The target is the THD domain of human tumor necrosis factor: PVAHVVANPQAEGQLQWLNRRANALLANGVELRDNQLVVPSEGLYLIYSQVLFKGQGCPSTHVLLTHTISRIAVSYQTKVNLLSAIKSPCQRETPEGAEAKPWYEPIYLGGVFQLEKGDRLSAEINRPDYLDFAESGQVYFGIIAL

The starting antibody Fv, numbered sequentially along each chain, is: VH: QVQLQESGPGLVKPSETLSLTCTVSGFSVSRYPWHWVRQAPGKGLEWLGVIFSGGYTNYNTPFTSRLTISVDTSKNQFSLKLSSVTAADTAVYYCARVVSKNEDHWGQGTLVTVSS VL: EIVLTQSPDFQSVTPKEKVTITCRASQSVLDLLHWYQQKPDQSPKLLIKHTDERLSGIPSRFSGSGSGTDFTLTINSLEAEDAATYYCQQYLGNLMTFGQGTKLEIK

Co-folded model of the target and the binder:
Amino acid sequence: PVAHVVANPQAEGQLQWLNRRANALLANGVELRDNQLVVPSEGLYLIYSQVLFKGQGCPSTHVLLTHTISRIAVSYQTKVNLLSAIKSPCQRETPEGAEAKPWYEPIYLGGVFQLEKGDRLSAEINRPDYLDFAESGQVYFGIIAL
Amino acid sequence: QVQLQESGPGLVKPSETLSLTCTVSGFSVSRYPWHWVRQAPGKGLEWLGVIFSGGYTNYNTPFTSRLTISVDTSKNQFSLKLSSVTAADTAVYYCARVVSKNEDHWGQGTLVTVSS
Amino acid sequence: EIVLTQSPDFQSVTPKEKVTITCRASQSVLDLLHWYQQKPDQSPKLLIKHTDERLSGIPSRFSGSGSGTDFTLTINSLEAEDAATYYCQQYLGNLMTFGQGTKLEIK
């Protein structure tokens, strides 16, 4: 079982995964439902995702960027975080009148996990307003059975 | 300029289904998440749920068995259906696009009264 | 579910006073805490997003602060037009909640 899904550049204010795109695929029983990958069989899986954040200047020093991969097991109703990272792109607030300079912050997550048939995997972010997918290959989510 | 307008009956009988539509202008309904929020008379704001691009939804826990939010891209609208209503469902209902880069957008709100 | 608890529920205030409204979250919401103003018979109006980012057109007398679980909305030198109900709101994990509201009235 293999999946590699990419972000929909037409969806604003959210991170929507698509499989009907160049360089994207669902194979050997992996499904994409409700923006989640559905695991077709038990086993060890490499799970990975990358997002790219971009902003223009800094509105505060409190900007936080998170990327999280979580699991909802067949027997559970709550999410459990498998992988997570946080970045603070803004060390100083952009002064009033100053030119706002762009910043870029990629986050890559990867790890190996034992999964069960029917498990659902989500790859999410807290600030979809900063999501950047101007170039292909920047925002993706996948699993590979080992 | 994004604008949202709620429409639907202002009076619904108990045990029936409350049905509201939000008409979106100035932005494609398929390109952003959309929310329903209500406010009972004299009470605070209560989030009902959200519909995302691609059609999946999250509902506030008390409403998961009674609430359906859907989108009609051909009319640029999204809708709320709340089944088996009681007097406790009497409220002003708002549709909203929240937490955007520059702005928040809310409809004017529409009062729905559940009267036996 | 993340519960937001505001304090006070109600406050009667004099113009030009400094007003402080607090919001406590039952678990961390990072910086994803927002403040709304609602006047009678009107839709809620977003004042501050992401803890301290004031929206365009909102007077500088409004400010936000805090982090994690404890947040504050401050109105420096209250004006009569600020009489309203104020709500904190969070949207972590695609589930939204509002605080119960704080009603400010002018003496």
């Amino acid at each position: 079982p293999v999946a590699h899904v990419v972000a929909n550049p037409q969806a604003e204010g959210q991170l929507q995964w698509l499989n009907r795109r160049a360089n994207a695929l669902l194979a050997n029983g992996v499904e994409l439902r409700d923006n989640q990958l559905v695991v077709p069989s038990e086993g060890l899986y490499l799970i990975y995702s990358q997002v790219l954040f971009k902003g223009q200047g800094c509105p505060s020093t409190h900007v936080l960027l998170t990327h999280t991969i979580s699991r909802i097991a067949v027997s559970y109703q709550t999410k459990v975080n498998l992988l997570s990272a946080i970045k603070s792109p803004c060390q100083r607030e952009t002064p009033e009148g100053a030119e706002a300079k762009p910043w870029y912050e990629p986050i890559y997550l990867g790890g190996v996990f034992q999964l069960e048939k029917g498990d659902r995997l989500s790859a999410e972010i807290n600030r979809p307003d900063y999501l950047d997918f101007a170039e292909s290959g920047q925002v993706y989510f996948g699993i590979i059975a080992l | 300029q994004v604008q949202l307008q709620e429409s639907g009956p202002g009076l619904v009988k108990p045990s029936e289904t409350l049905s509201l539509t939000c008409t979106v202008s100035g932005f494609s309904v398929s390109r952003y998440p959309w929310h329903w929020v209500r406010q009972a008379p004299g009470k605070g704001l209560e989030w009902l749920g959200v519909i995302f691009s691609g059609g999946y939804t999250n509902y506030n826990t008390p409403f998961t068995s009674r609430l359906t939010i859907s989108v009609d891209t051909s009319k640029n609208q999204f809708s709320l259906k709340l089944s088996s209503v009681t007097a406790a469902d009497t409220a002003v209902y708002y549709c909203a696009r929240v937490v955007s880069k520059n702005e928040d957008h809310w409809g004017q709100g529409t009062l729905v009264t559940v009267s036996s | 579910e993340i519960v937001l608890t505001q304090s006070p529920d109600f406050q009667s205030v004099t113009p030009k006073e400094k007003v402080t409204i607090t919001c406590r979250a039952s678990q961390s919401v990072l910086d994803l805490l927002h403040w709304y103003q609602q006047k009678p018979d009107q839709s809620p109006k977003l004042l501050i997003k992401h803890t301290d980012e004031r929206l365009s057109g909102i007077p500088s007398r409004f400010s936000g602060s805090g982090s994690g679980t404890d947040f504050t909305l401050t109105i420096n030198s209250l004006e009569a037009e600020d009489a309203a109900t104020y709500y904190c709101q969070q949207y972590l994990g695609n589930l939204m909640t509002f605080g119960q509201g704080t009603k400010l009235e002018i003496k």

All structures and binding effects described here come from computation, and none has been measured.

The first mutant carries heavy-chain S100Y, in CDR-H3, and its predicted effect is probably negative. Serine has no steady contact with the target, whereas tyrosine hydrogen-bonds to target E12. However, heavy-chain F27 stops packing against that glutamate, and heavy-chain R31 and K101 lose hydrogen bonds to the target backbone at Q10 and D129. Here the new bond may not repay those losses. The starting design remains the current lead.

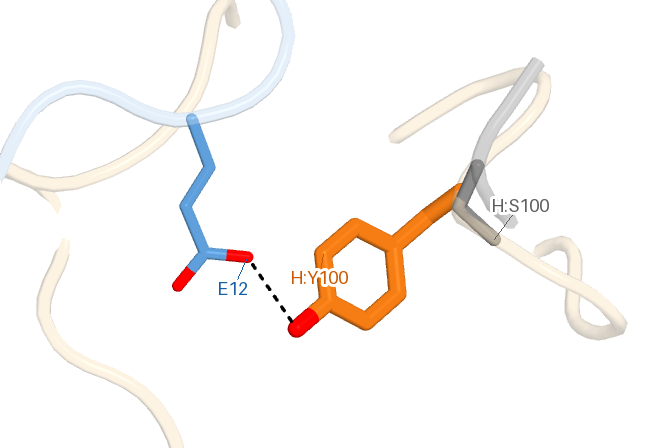
Heavy-chain S100Y beside target E12, with the old side chain in gray, the new one in orange and target residues in blue. Dashes in these pictures mark polar contacts in a single prediction; only those that persist from model to model count as bonds in the text.

Combining heavy-chain R31N and P33K, in CDR-H1, gives a large predicted loss. In the current lead, the arginine forms a salt bridge with target E12 and hydrogen-bonds to the backbone of Q10 and E12, while the proline rests on target G13 and Q14. The mutant cannot be placed reliably on the target. Losing the salt bridge or the compact ring could be responsible, but the pair does not separate them.

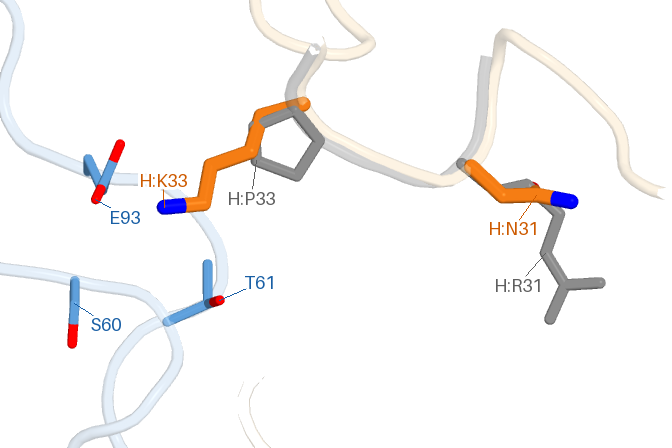
Heavy-chain R31N and P33K with target S60, T61 and E93, the old binder overlaid on the new pose.

With light-chain E53W, in CDR-L2, the antibody is expected to be a much weaker binder. The glutamate lies against target P59. Tryptophan often stacks well on proline, but this mutant has no dependable binding pose, perhaps because the indole is too bulky for the site.

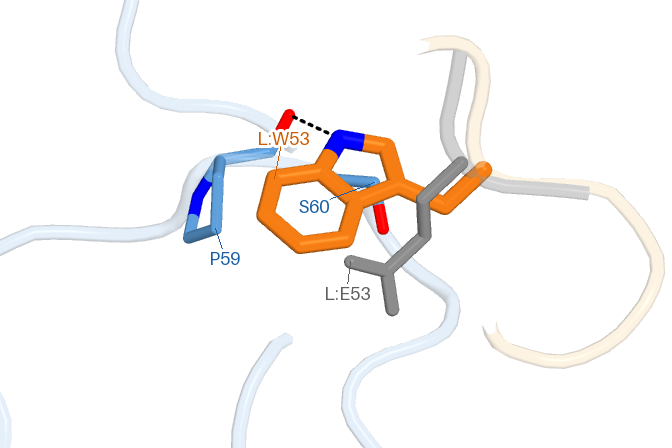
Light-chain E53W with target P59 and S60, the old binder overlaid on the new pose.

Light-chain N94Y, in CDR-L3, brings a predicted gain. Asparagine only grazes target E124, while tyrosine also brushes G13, Q14, L15, I125 and P128. These contacts are light, but covering more surface plausibly outweighs the lost hydrogen bond from heavy-chain K101 to the backbone of target D129. This mutant becomes the current lead.

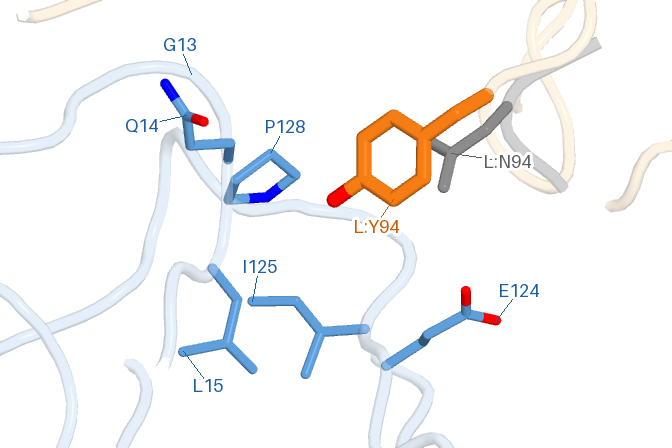
Light-chain N94Y among target G13, Q14, L15, E124, I125 and P128.

For heavy-chain Y56R, in CDR-H2, the predicted effect is strongly negative. The tyrosine packs against target D34 and N35 and hydrogen-bonds to the latter. Arginine might seem a good partner for an aspartate, yet it yields no convincing pose, suggesting that the ring's fit matters more than opposite charge.

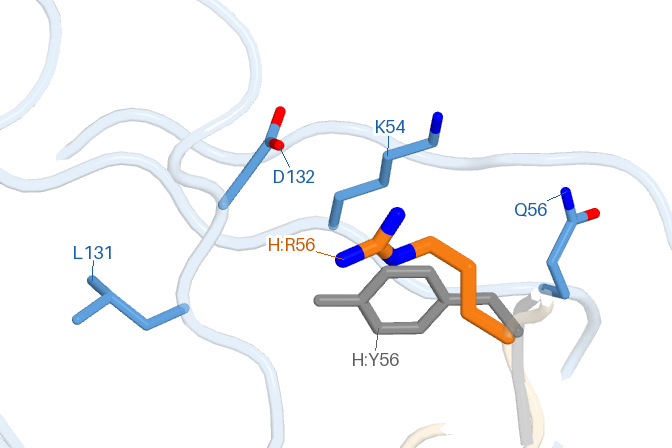
Heavy-chain Y56R with target K54, Q56, L131 and D132, the old binder overlaid on the new pose.

Heavy-chain P33H is expected to make a far weaker binder. Proline fits against target G13 and Q14, and with histidine the antibody's placement becomes uncertain. Because glycine lets a partner come close to its backbone, there may be little room for a larger ring. Proline may also help hold CDR-H1 in shape.

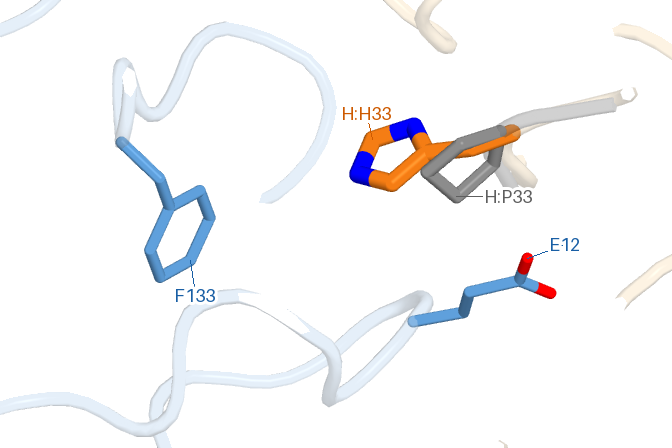
Heavy-chain P33H with target E12 and F133, the old binder overlaid on the new pose.

Heavy-chain V98D, in CDR-H3, produces a large predicted loss. Valine makes no consistent target contact and the mutant has no reliable pose, so contacts do not explain the result. A charge replacing a hydrophobic side chain may disturb the loop's own packing.

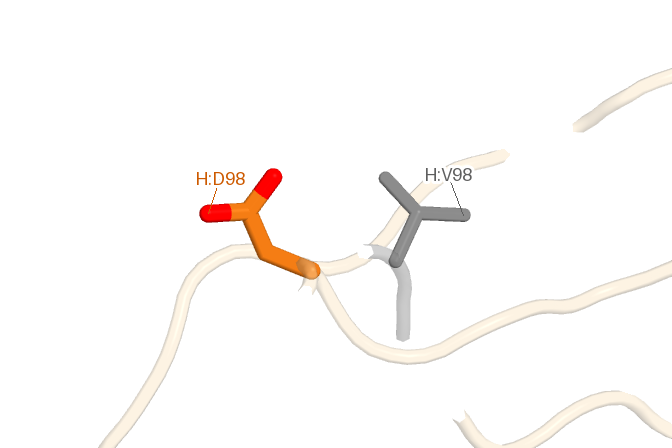
Heavy-chain V98D, the old binder overlaid on the new pose, with no target residue near enough to draw.

Together, heavy-chain V99Y and S100Y give a slight predicted gain. Neither valine nor tyrosine at CDR-H3 position 99 touches the target steadily. Heavy-chain Y100 again adds a hydrogen bond to target E12, while heavy-chain F27 and R31 again lose their respective contacts with target E12 and Q10. S100Y alone looked probably unfavorable, but that mutant also lacked light-chain Y94, so V99Y cannot take sole credit. Both edits join the current lead.

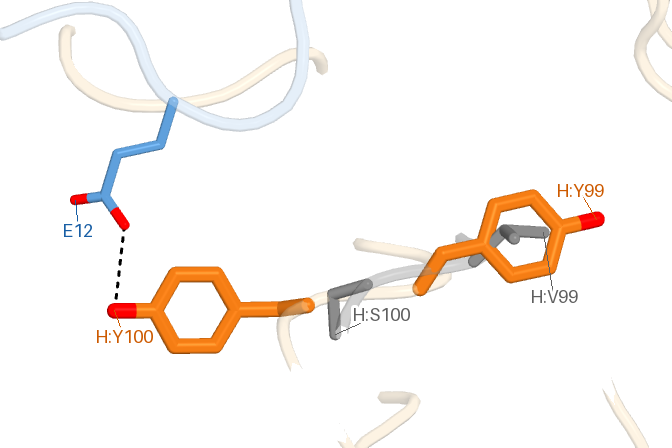
Heavy-chain V99Y and S100Y with target E12.

Light-chain D52S, in CDR-L2, leaves predicted binding about the same. Aspartate hydrogen-bonds to target H62, whereas serine merely skims target S60, and light-chain L32 also loses its packing on target N126. The hydrogen bond appears to add little, as is common where water can substitute. The current lead keeps its aspartate.

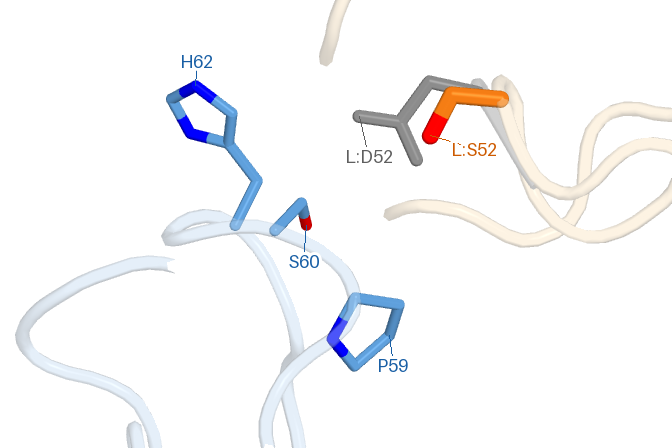
Light-chain D52S near target P59, S60 and H62.

The mutant pairing heavy-chain F52Q with Y56S is expected to be a much weaker binder. The edits remove two CDR-H2 rings, the phenylalanine on target Q14 and the tyrosine on target D34 and N35, and no trustworthy pose remains. Smaller polar side chains probably cannot replace those flat surfaces, though each edit's share is unknown.

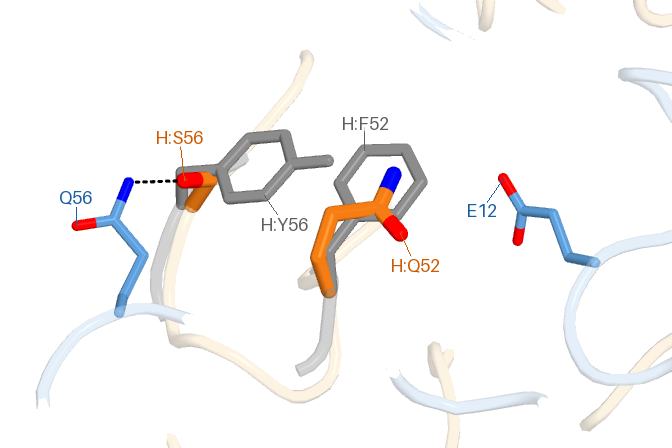
Heavy-chain F52Q and Y56S with target E12 and Q56, the old binder overlaid on the new pose.

Heavy-chain S53Y, also in CDR-H2, has a strongly negative predicted effect. Its backbone hydrogen bonds to target Q14 and Q16 survive, the ring adds packing on target A11 and Q16, and heavy-chain Y100 settles against target E12. Lost are the serine's side-chain bond to target Q14 and the contact of light-chain L32 with target N126. These exchanges hardly explain so large a change, though the ring's bulk may strain a close fit.

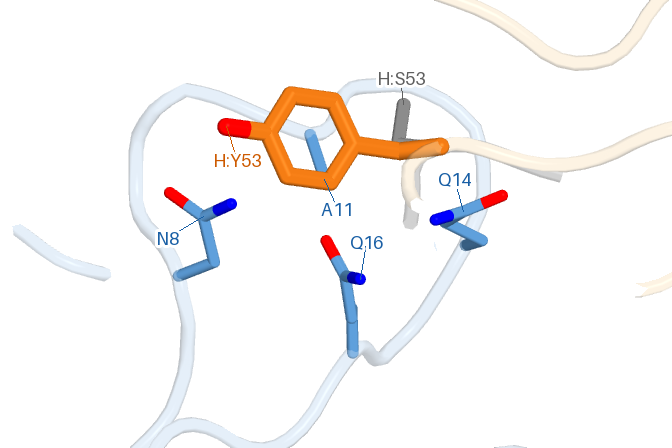
Heavy-chain S53Y near target N8, A11, Q14 and Q16.

The predicted effect of light-chain D52H is roughly neutral. Histidine trades the hydrogen bond with target H62 for packing on S60 and H62, and light-chain L32 again leaves target N126. With aspartate, serine and histidine faring alike, this position seems permissive. The current lead is unchanged.

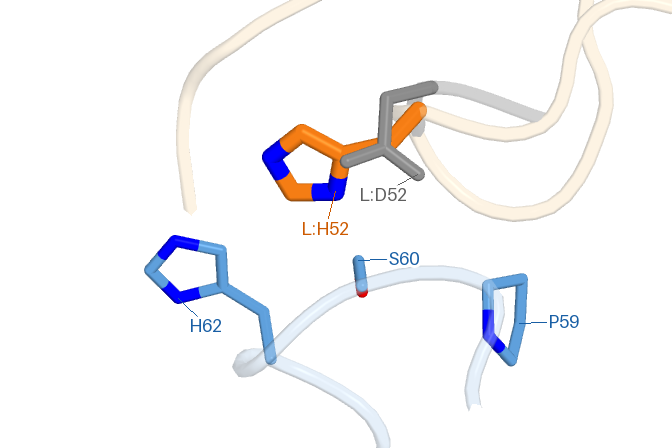
Light-chain D52H near target P59, S60 and H62.

Light-chain Y94S results in a predicted loss. Serine keeps none of the tyrosine's glancing contacts in a steady form. In addition, heavy-chain Y56 loses its hydrogen bond to target N35, and light-chain L30 and L32 come away from target N126. Since both asparagine and serine fall short, the large ring may help seat both chains, and it is retained.

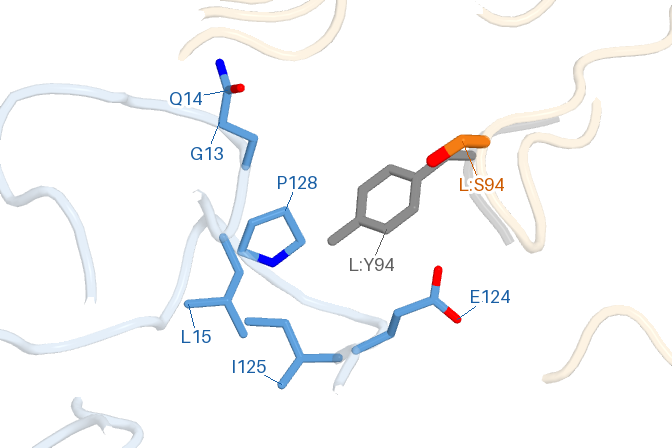
Light-chain Y94S among target G13, Q14, L15, E124, I125 and P128.

With heavy-chain F52H, a far weaker binder is expected. Phenylalanine lies against target Q14, while the histidine mutant finds no well-defined position on the target. A smaller, more polar ring is apparently a poor substitute, even though it is aromatic.

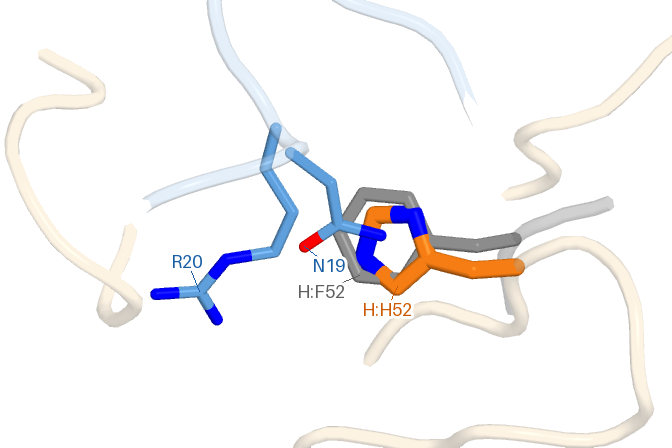
Heavy-chain F52H with target N19 and R20, the old binder overlaid on the new pose.

Light-chain L32Q, in CDR-L1, makes little predicted difference. Leucine's packing on target N126 gives way to faint contact with N126 and R127, and light-chain L30 also loses touch with target N126. This polar patch seems to accept either side chain, and the edit is not carried forward.

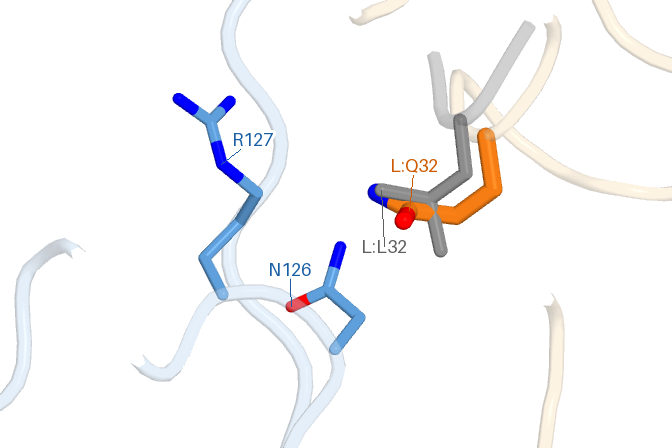
Light-chain L32Q beside target N126 and R127.

Heavy-chain F52Y leads to a large predicted loss. The ring still rests on target Q14, and new contacts even appear: heavy-chain Y100 with target E12, light-chain D52 with target H62, and light-chain Y94 with the backbone of target L15. However, heavy-chain Y56 loses both its packing and its hydrogen bond with target N35. The added hydroxyl may displace this neighbor, which would make a small chemical change costly.

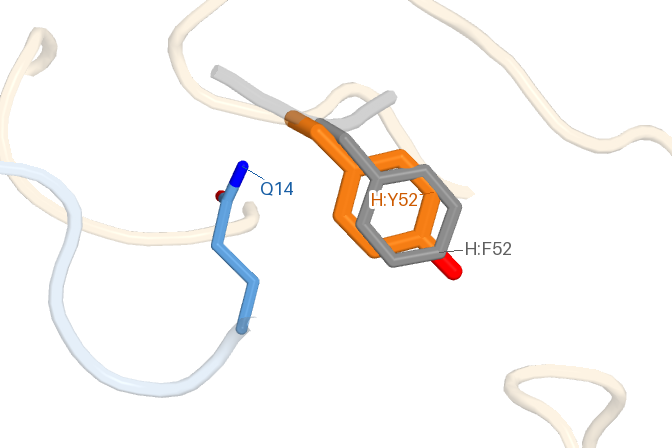
Heavy-chain F52Y beside target Q14.

For light-chain T51I, in CDR-L2, the predicted effect is positive. Threonine has no lasting target contact, but isoleucine packs against target H62. It keeps threonine's branched shape and offers more nonpolar surface to the histidine ring, which seems to outweigh light-chain D52 coming near the like-charged target E93. This mutant becomes the current lead.

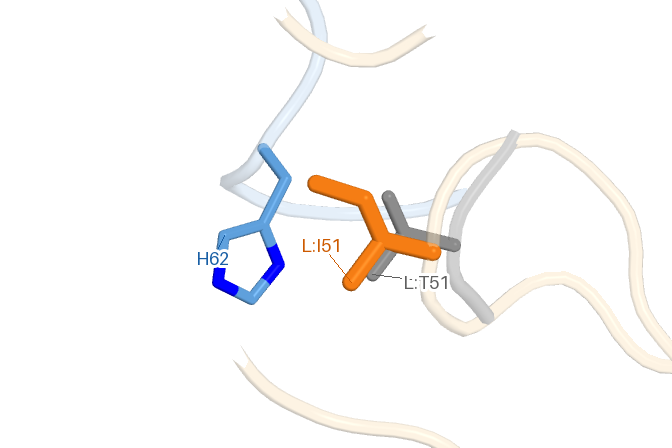
Light-chain T51I beside target H62.

Heavy-chain S53A is expected to bind about as well as the current lead. Alanine gives up the side-chain hydrogen bond to target Q14 but keeps the backbone one. Meanwhile, heavy-chain Y100 gains packing on target E12, and light-chain D52 is no longer close to target E93. The hydroxyl thus looks dispensable, which points to size as the trouble with tyrosine here. Serine stays.

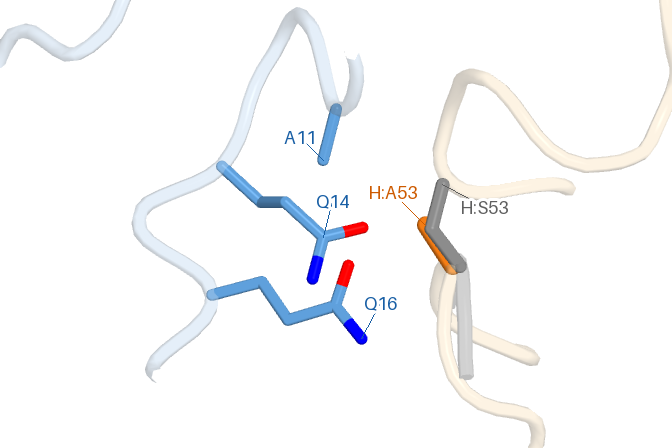
Heavy-chain S53A near target A11, Q14 and Q16.

The best design overall carries heavy-chain V99Y and S100Y with light-chain T51I and N94Y, and is expected to be a far stronger binder than the start: VH: QVQLQESGPGLVKPSETLSLTCTVSGFSVSRYPWHWVRQAPGKGLEWLGVIFSGGYTNYNTPFTSRLTISVDTSKNQFSLKLSSVTAADTAVYYCARVYYKNEDHWGQGTLVTVSS VL: EIVLTQSPDFQSVTPKEKVTITCRASQSVLDLLHWYQQKPDQSPKLLIKHIDERLSGIPSRFSGSGSGTDFTLTINSLEAEDAATYYCQQYLGYLMTFGQGTKLEIK

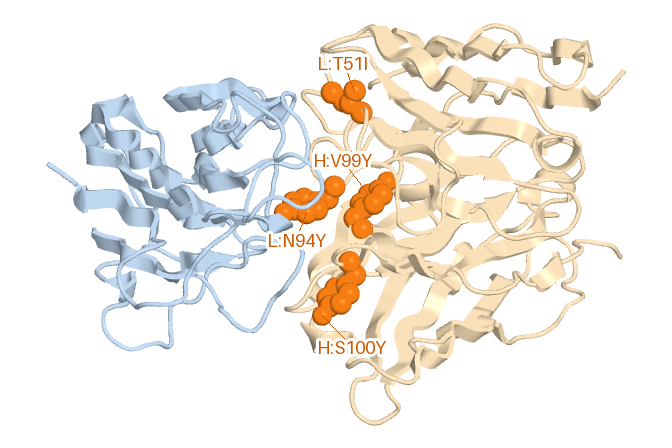
The final complex, with the target in pale blue, the binder in pale orange and side chains that differ from the start as orange spheres.

The predictions favor a heavy chain that fits closely around the target loop from E12 to Q14. That means R31 for the salt bridge, Y32 and a compact P33 for packing, phenylalanine at 52, and a small residue at 53 whose backbone bonds to the loop. Heavy-chain Y56 supplies a ring and a hydrogen bond at target D34 and N35, and paired tyrosines at heavy-chain 99 and 100 add a slight predicted benefit.

On the light chain, the predictions favor nonpolar I51 against target H62 and a large ring at 94, which in the final model packs on target Q14 and P128. Light-chain D31 and H50 provide polar partners for target R127, although neither is varied, while light-chain positions 32 and 52 tolerate the replacements tried.

The predictions argue against bulk at heavy-chain 33 or 53, more polar rings at heavy-chain 52, arginine at heavy-chain 56, aspartate at heavy-chain 98 and tryptophan at light-chain 53. They favor preserving the close fit of CDR-H1 and CDR-H2 and adding surface where a short side chain falls just shy of the target.